# Nanobody mutations against S-adenosylmethionine decarboxylase

The target is the S-adenosylmethionine decarboxylase proenzyme of Rhodothalassium salexigens.

Target sequence: MRYSKTEQLAVAGDTVTVLDAKTTASPEPVDPNAPRLDATSPGGDFIVEGGLAYAGHHLIADFFGAEKLNDIDAIEAAMRDAAEAAGATLLGVKLHHFSPYEGVTGIALLAESHISIHTWPERGFAALDVFMCGGTEPMRAIEVLRERLKPAHVTLAEHKRGVTT

Starting nanobody, with both chains numbered sequentially: QVQLVETGGGLVQAGGSLRLSCVASGGITSDFIIGWFRQAPGKERDFVAGIALLNGTTYYQDSVKGRFTISRDNAKNTVYLQMNSLKPEDTAVYYCKAERRRFFSRRPEYEVWGRGTLVTVSS

This is the structural model for those sequences.
Amino acid sequence: MRYSKTEQLAVAGDTVTVLDAKTTASPEPVDPNAPRLDATSPGGDFIVEGGLAYAGHHLIADFFGAEKLNDIDAIEAAMRDAAEAAGATLLGVKLHHFSPYEGVTGIALLAESHISIHTWPERGFAALDVFMCGGTEPMRAIEVLRERLKPAHVTLAEHKRGVTT
Amino acid sequence: QVQLVETGGGLVQAGGSLRLSCVASGGITSDFIIGWFRQAPGKERDFVAGIALLNGTTYYQDSVKGRFTISRDNAKNTVYLQMNSLKPEDTAVYYCKAERRRFFSRRPEYEVWGRGTLVTVSS
């Protein structure tokens, strides 16, 4: 089952999709004519769709009721695996562990941009964003992070970055 | 106002166990984190363990992991620190702290300390 979007054509990207713990969403092409990413373009891949070209896809995800948000080793492993699942090239991971209550802030630096995370273990809340240029599947990164951190529900906002004609 | 009373300190031989209690009164709500800190002579006050009341998440300083366990009894508004396999370096005054933070903040907007209870571990 494809994920549901009610405002796919919105350029501003303020659509919010709710995924709960019982729903498995797989990133699949919604439209057979959806643009395919082309890794041959110098300086980053542009996605071309319906006369629009854009530099990347930015996913903003809030995880509620999540687990392991104080486990910096588990978070690092999840971020590395998320980058791989998205087809991104990982350049490095930097995480900071706050004392004493072990919140984590950090970033996976990618050739294609980044994955970032901020956690509040005492609230079960994580704020994530995945920004990736063409040649990647950023929704797969969200799926890996969802599987590892097991949120009770997720809100997701999607934005096209660098829209041109 | 939140008030915290620690009990359970005392003298114990190395390898022994103690259980500290922190009884909270005066408006503890589920958005608090309750923590244990300790201060050895001539040292600054250091974090030992904590528990988030909202979701039960626990936190431990590395030096006490596997030896100390923090828990709570919501019916009694009490947080416990079970200390096993005690070592002379665990000797300190142990303080309970109650802390509340604004949403999505890493800094407390409200905190209060208990008066402390002395733990002495003899070799």

Every binding outcome here comes from scoring a predicted structure, and nothing is measured.

## CDR2 and its surroundings

What does N55D do to the binder, whose N55 hydrogen-bonds to the backbone of target P121?

Prediction: It is strongly disfavored by the calculation. The binder can no longer be placed reliably. Aspartate lacks asparagine's side-chain hydrogen-bond donor and brings negative charge near target E122, either of which could be responsible.

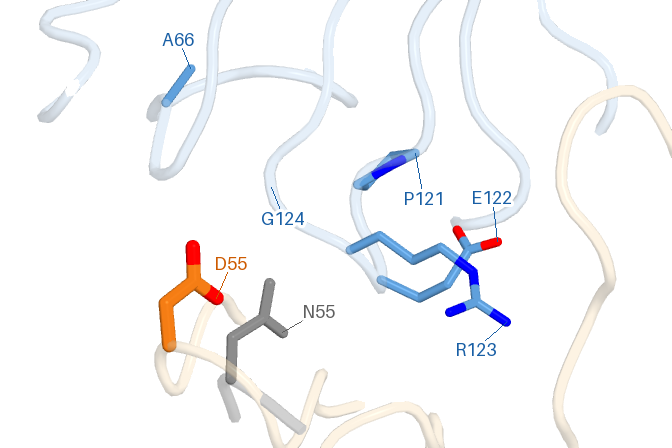
N55D near target P121 and E122, with the old side chain gray, the new one orange and target residues blue. Dashes in these pictures mark polar contacts in a single prediction; the text follows the consensus of the predictions, so the two can differ.

How does G35E/Y59F fare, given that binder G35 grazes target Y101 and binder Y59 rests against it?

Prediction: The score is essentially unchanged, so the starting design stays. F59 touches target N70, Y101 and P121, E35 finds no lasting partner, and binder I33 loses target Y101. The mutations could be neutral or could offset each other.

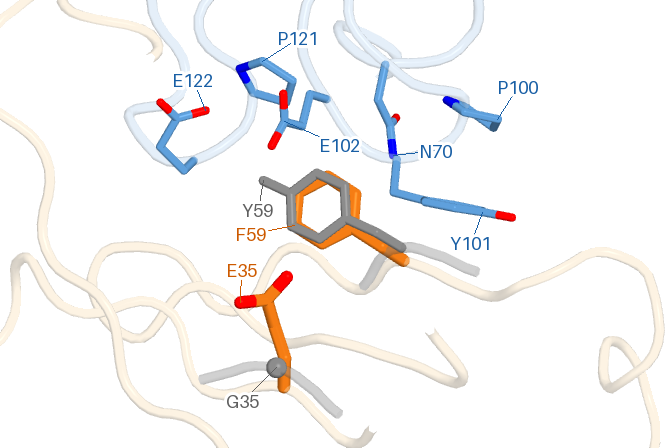
G35E/Y59F with target N70, Y101 and P121.

What comes of L54Y/T57M, where binder L54 lies against target R123 and T57 only brushes target P121?

Prediction: The pair is predicted to improve binding and is carried forward. Y54 stays against target R123, while M57 contacts target N70 and P121. Methionine's reach and tyrosine's flat ring may both add contact surface, though their contributions are not separated.

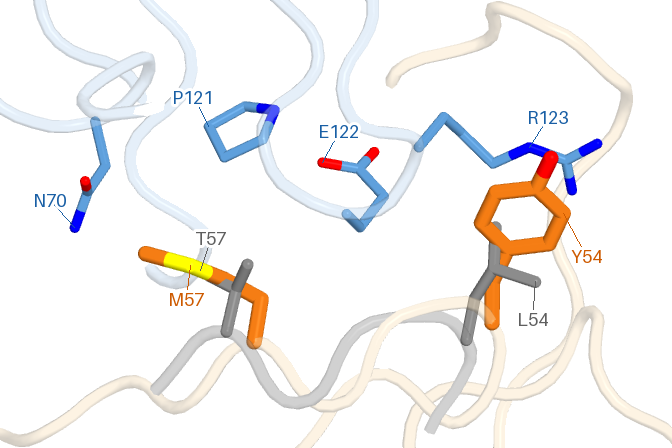
L54Y/T57M beside target N70, P121 and R123.

How does N55D behave in this background, where binder N55 bonds to the target's P121 backbone and touches its E122?

Prediction: The variant is far inferior by the score to the best design so far. Again no reliable binding arrangement emerges, consistent with a carboxylate being unsuited to this spot.

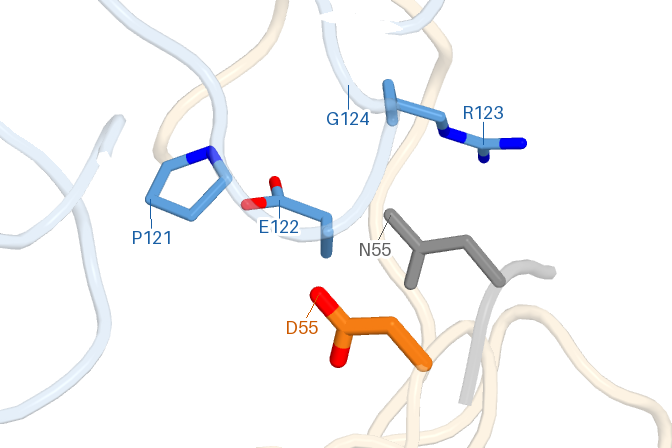
N55D with target P121, E122 and R123.

## Around target Y101 and E122

What about T29N/R101F? Binder T29 in CDR1 has no stable contact, while R101 in CDR3 touches target Y101 and forms a salt bridge with target E122.

Prediction: The predicted effect is positive, and both mutations are kept. N29 remains unengaged. F101 lies against target Y101 and makes a backbone hydrogen bond to target R123, which also gains a salt bridge from binder D31. Aromatic packing and the new ion pair may outweigh the lost one, but neither mutation is tested alone.

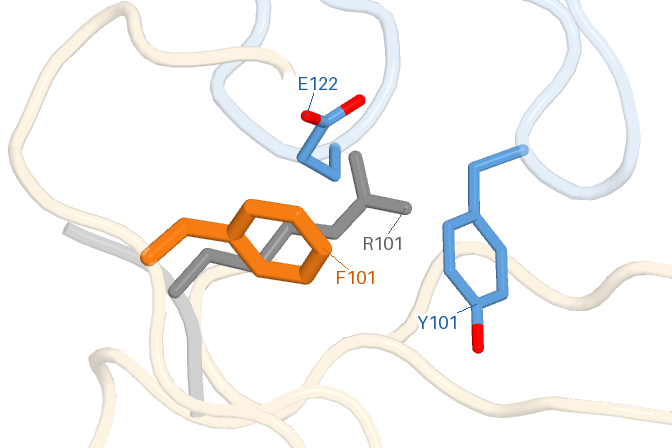
R101F beside target Y101 and E122.

What does Y59F do alone, now that binder Y59 touches target Y101 and E102 and hydrogen-bonds to the target's E122 backbone?

Prediction: It is favored by the calculation and joins the best design so far. F59 gives up the hydrogen bond but contacts target Y101, E102, P121 and E122. Without the hydroxyl, the ring probably seats better. Earlier, G35E or the different background may have masked this benefit.

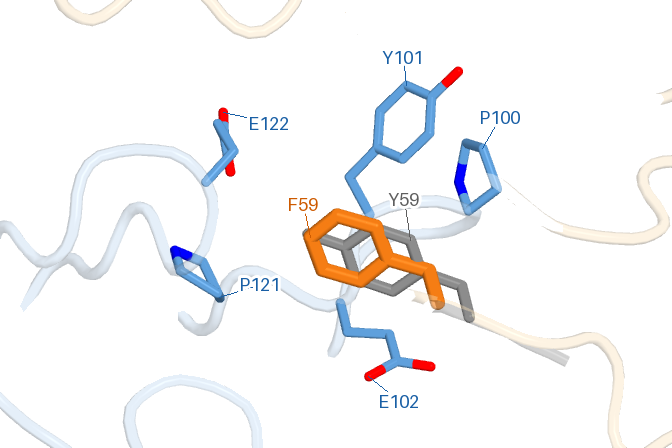
Y59F among target Y101, E102, P121 and E122.

## CDR3 and neighboring contacts

What follows from F103D/F104V, when binder F103 leans on target R123 and F104 on target W120 and F125?

Prediction: This variant is predicted to impair binding. Binder V104 retains both aromatic partners, but D103 makes no persistent contact, even with the oppositely charged target R123. Losing broad ring surfaces is a plausible cause, at either position or both.

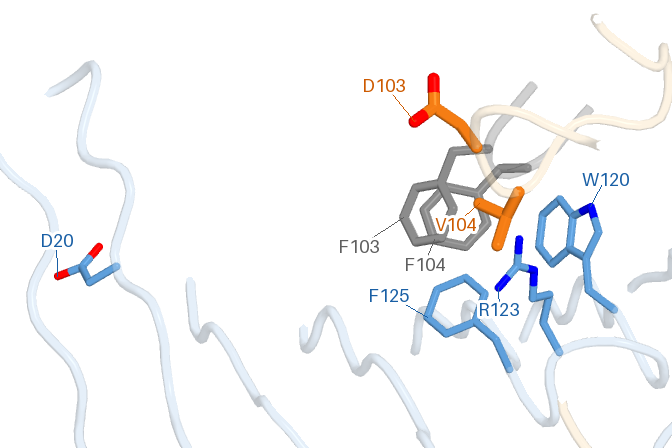
F103D/F104V with target W120, R123 and F125.

How does F101V turn out, replacing a binder ring that meets target Y101?

Prediction: It is inferior by the score. V101 has no sustained target contact, and binder N55 loses its packing against target E122, although binder S105 gains a backbone hydrogen bond to target W120. Valine seems too short to reach the tyrosine.

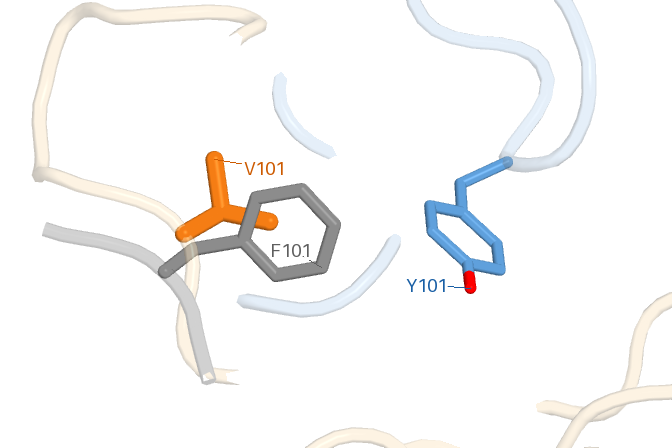
F101V next to target Y101.

And F59W/S105W? Binder F59 sits among target Y101, E102, P121 and E122, while S105 skims target W120.

Prediction: The calculation disfavors the pair. W59 hydrogen-bonds to the target's Y101 backbone but loses target P121, and W105 remains peripheral. Binder R106 gains a bond to the backbone of target V104. The larger ring at 59 may fit less well despite the added bonds, though W105 could also contribute.

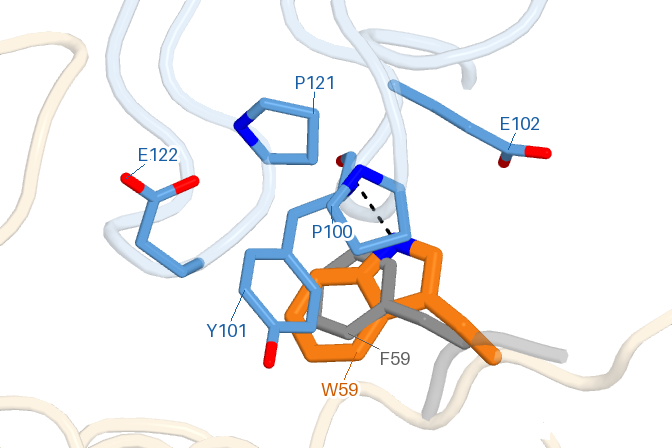
F59W with target Y101, E102 and P121.

What happens with E99I/S105I, where binder E99 touches and hydrogen-bonds to target Y101, and S105 lies at the edge of target W120?

Prediction: The predicted effect is strongly negative. I99 still touches target Y101 without the bond, and I105 stays marginal. Contacts shift elsewhere, with binder M57 losing target N70 and binder R106 losing its bond to target T105. Removing the tyrosine's polar partner may unsettle the interface, but that change is not isolated.

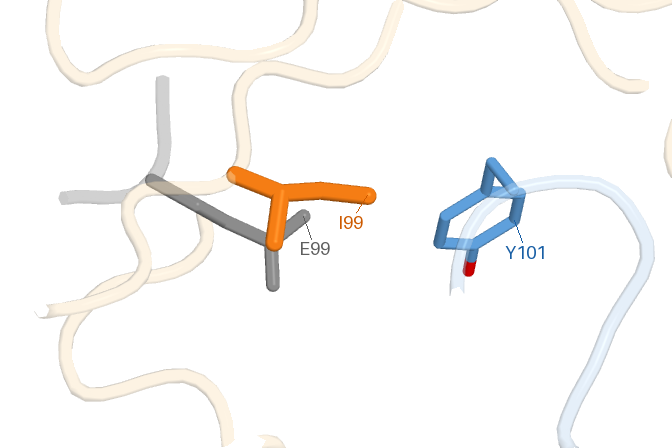
E99I beside target Y101.

## CDR2 along target P121 to R123

What is the effect of F59L on the binder's ring contact with target Y101, E102, P121 and E122?

Prediction: It is predicted to impair binding severely. L59 keeps only target Y101 and E102. Binder M57 trades target N70 for E122, and binder F47 and R106 lose target Y101 and T105, respectively. Hydrophobicity alone appears insufficient, and a flat ring probably spans this site better.

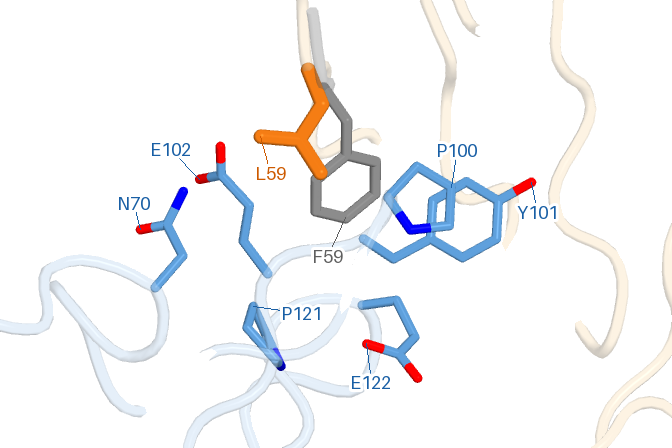
F59L among target Y101, E102, P121 and E122.

How does Y54F fare, with binder Y54 resting against target R123?

Prediction: The predicted effect is neutral, and Y54 stays. F54 holds the same contact with target R123, suggesting that the hydroxyl contributes little.

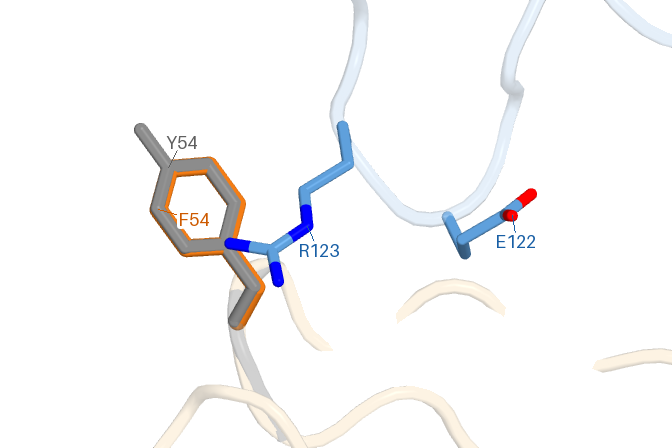
Y54F beside target E122 and R123.

What if M57T/F59Y restores the starting residues, where binder M57 touches target N70 and P121, and F59 spans target Y101, E102, P121 and E122?

Prediction: By the score, the variant is far inferior. T57 and Y59 hydrogen-bond to the target backbone at P121 and E122, respectively, but their packing against those residues and N70 disappears. This patch seems to reward nonpolar coverage over these bonds.

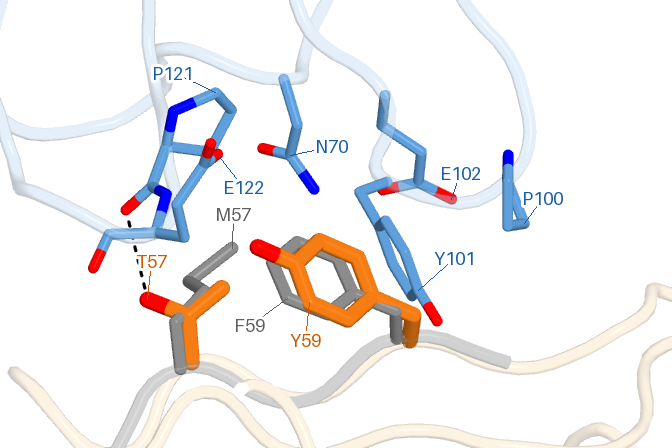
M57T/F59Y with target N70, Y101, P121 and E122.

What does M57W do, where the binder's methionine lies across target N70 and P121?

Prediction: The calculation strongly disfavors it. W57 keeps both partners, but binder F47 loses target Y101 and binder R106 loses its bond to target T105. The local contacts do not explain the drop, though the bulky, rigid indole may shift the binder as a whole.

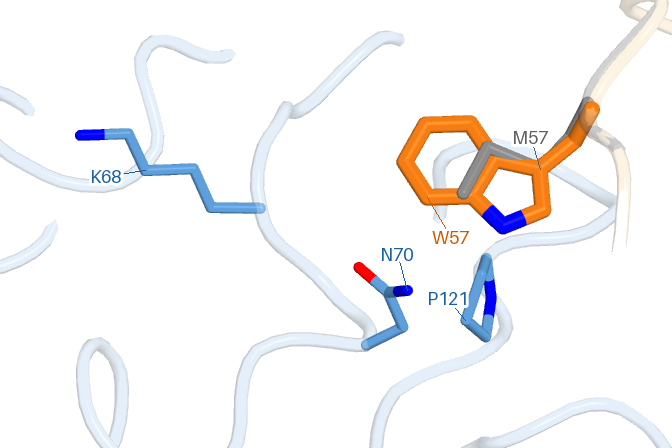
M57W near target K68, N70 and P121.

What comes of N55Q/F59V? Binder N55 bonds to the backbone of target P121 and E122 and rests on E122, while binder F59 covers both along with target Y101 and E102.

Prediction: The predicted effect is large and negative. Q55 bonds instead to the backbone of target A66, and V59 reaches only target Y101 and E102. Although binder M57 picks up target E122, both mutated positions let go of the P121 and E122 stretch, so either could account for the result.

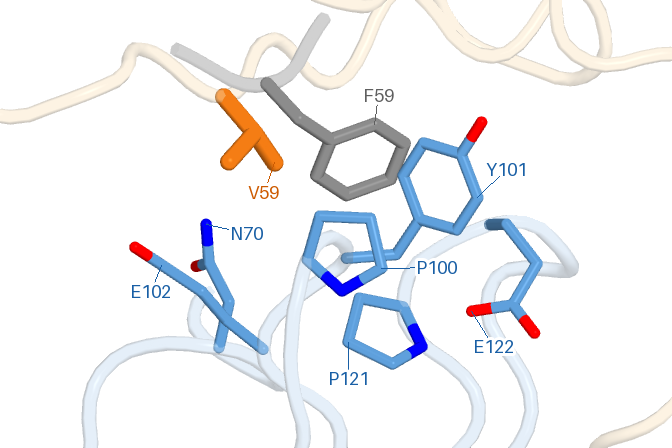
F59V among target Y101, E102, P121 and E122.

How does Y54V turn out, replacing the binder ring that lies against target R123?

Prediction: It is predicted to impair binding. V54 merely grazes target E122 and R123, binder D31 loses its salt bridge with target R123, and binder N55 no longer rests on target E122. A ring probably offers the arginine's flat guanidinium group a surface that valine cannot.

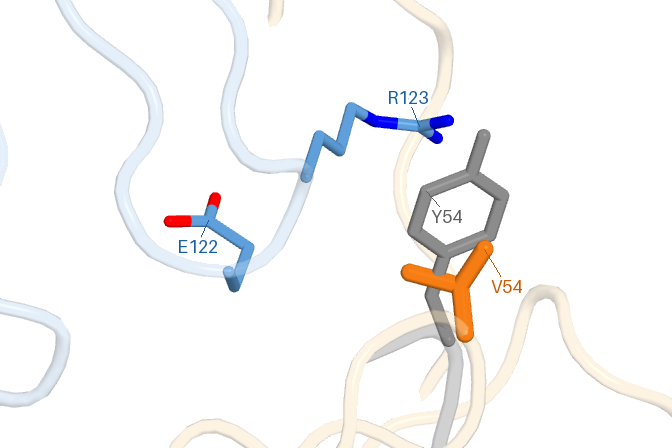
Y54V beside target E122 and R123.

What about D31Y/N55S, where binder D31 forms a salt bridge with target R123, and binder N55 touches target E122 and bonds to the P121 and E122 backbone?

Prediction: This variant is far inferior by the score. Y31 only brushes target R123, and S55 keeps just the bond to the target's E122 backbone. The lost ion pair, serine's shorter reach or both may be responsible.

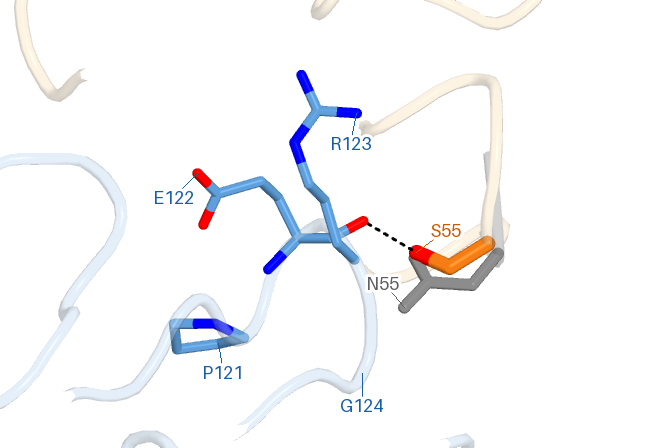
N55S with target P121, E122 and R123.

## The whole interface

The best design overall carries T29N/L54Y/T57M/Y59F/R101F. It is far superior to the start by the score, and its interface is predicted with confidence.

Final nanobody: QVQLVETGGGLVQAGGSLRLSCVASGGINSDFIIGWFRQAPGKERDFVAGIALYNGMTFYQDSVKGRFTISRDNAKNTVYLQMNSLKPEDTAVYYCKAERFRFFSRRPEYEVWGRGTLVTVSS

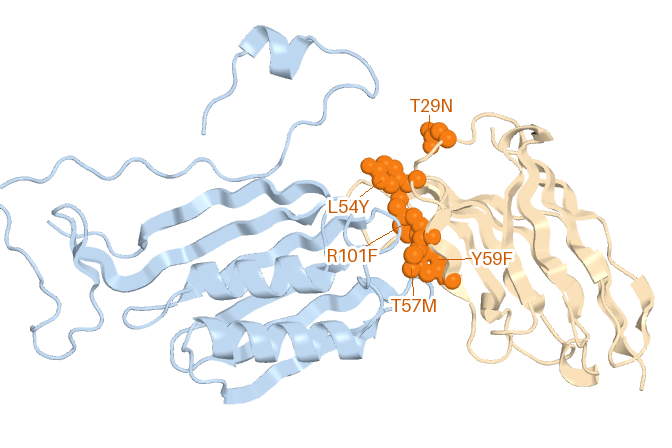
The final complex, with the target pale blue, the binder pale orange and side chains that differ from the start as orange spheres.

The predictions favor a binder that surrounds target Y101 and the loop from P121 to R123 with well-sized, largely nonpolar side chains. Phenylalanine does best at binder position 59, where it spans both sites, and flexible methionine suits 57. Position 54 takes tyrosine or phenylalanine against target R123, and binder position 101 does better with phenylalanine than valine against target Y101. Binder F103 and F104 seem worth keeping over target R123, W120 and F125, though they are only tested together.

Among polar contacts, the predictions most clearly support asparagine at binder position 55, bonded to the target backbone. Binder E99 at target Y101 and binder D31 at target R123 also look useful, on the weaker evidence of paired mutations.

The calculation argues against aspartate at binder position 55, tryptophan at 57, leucine at 59 and valine at 54 or 101. At 57 and 59, it also disfavors trading close packing for extra hydrogen bonds.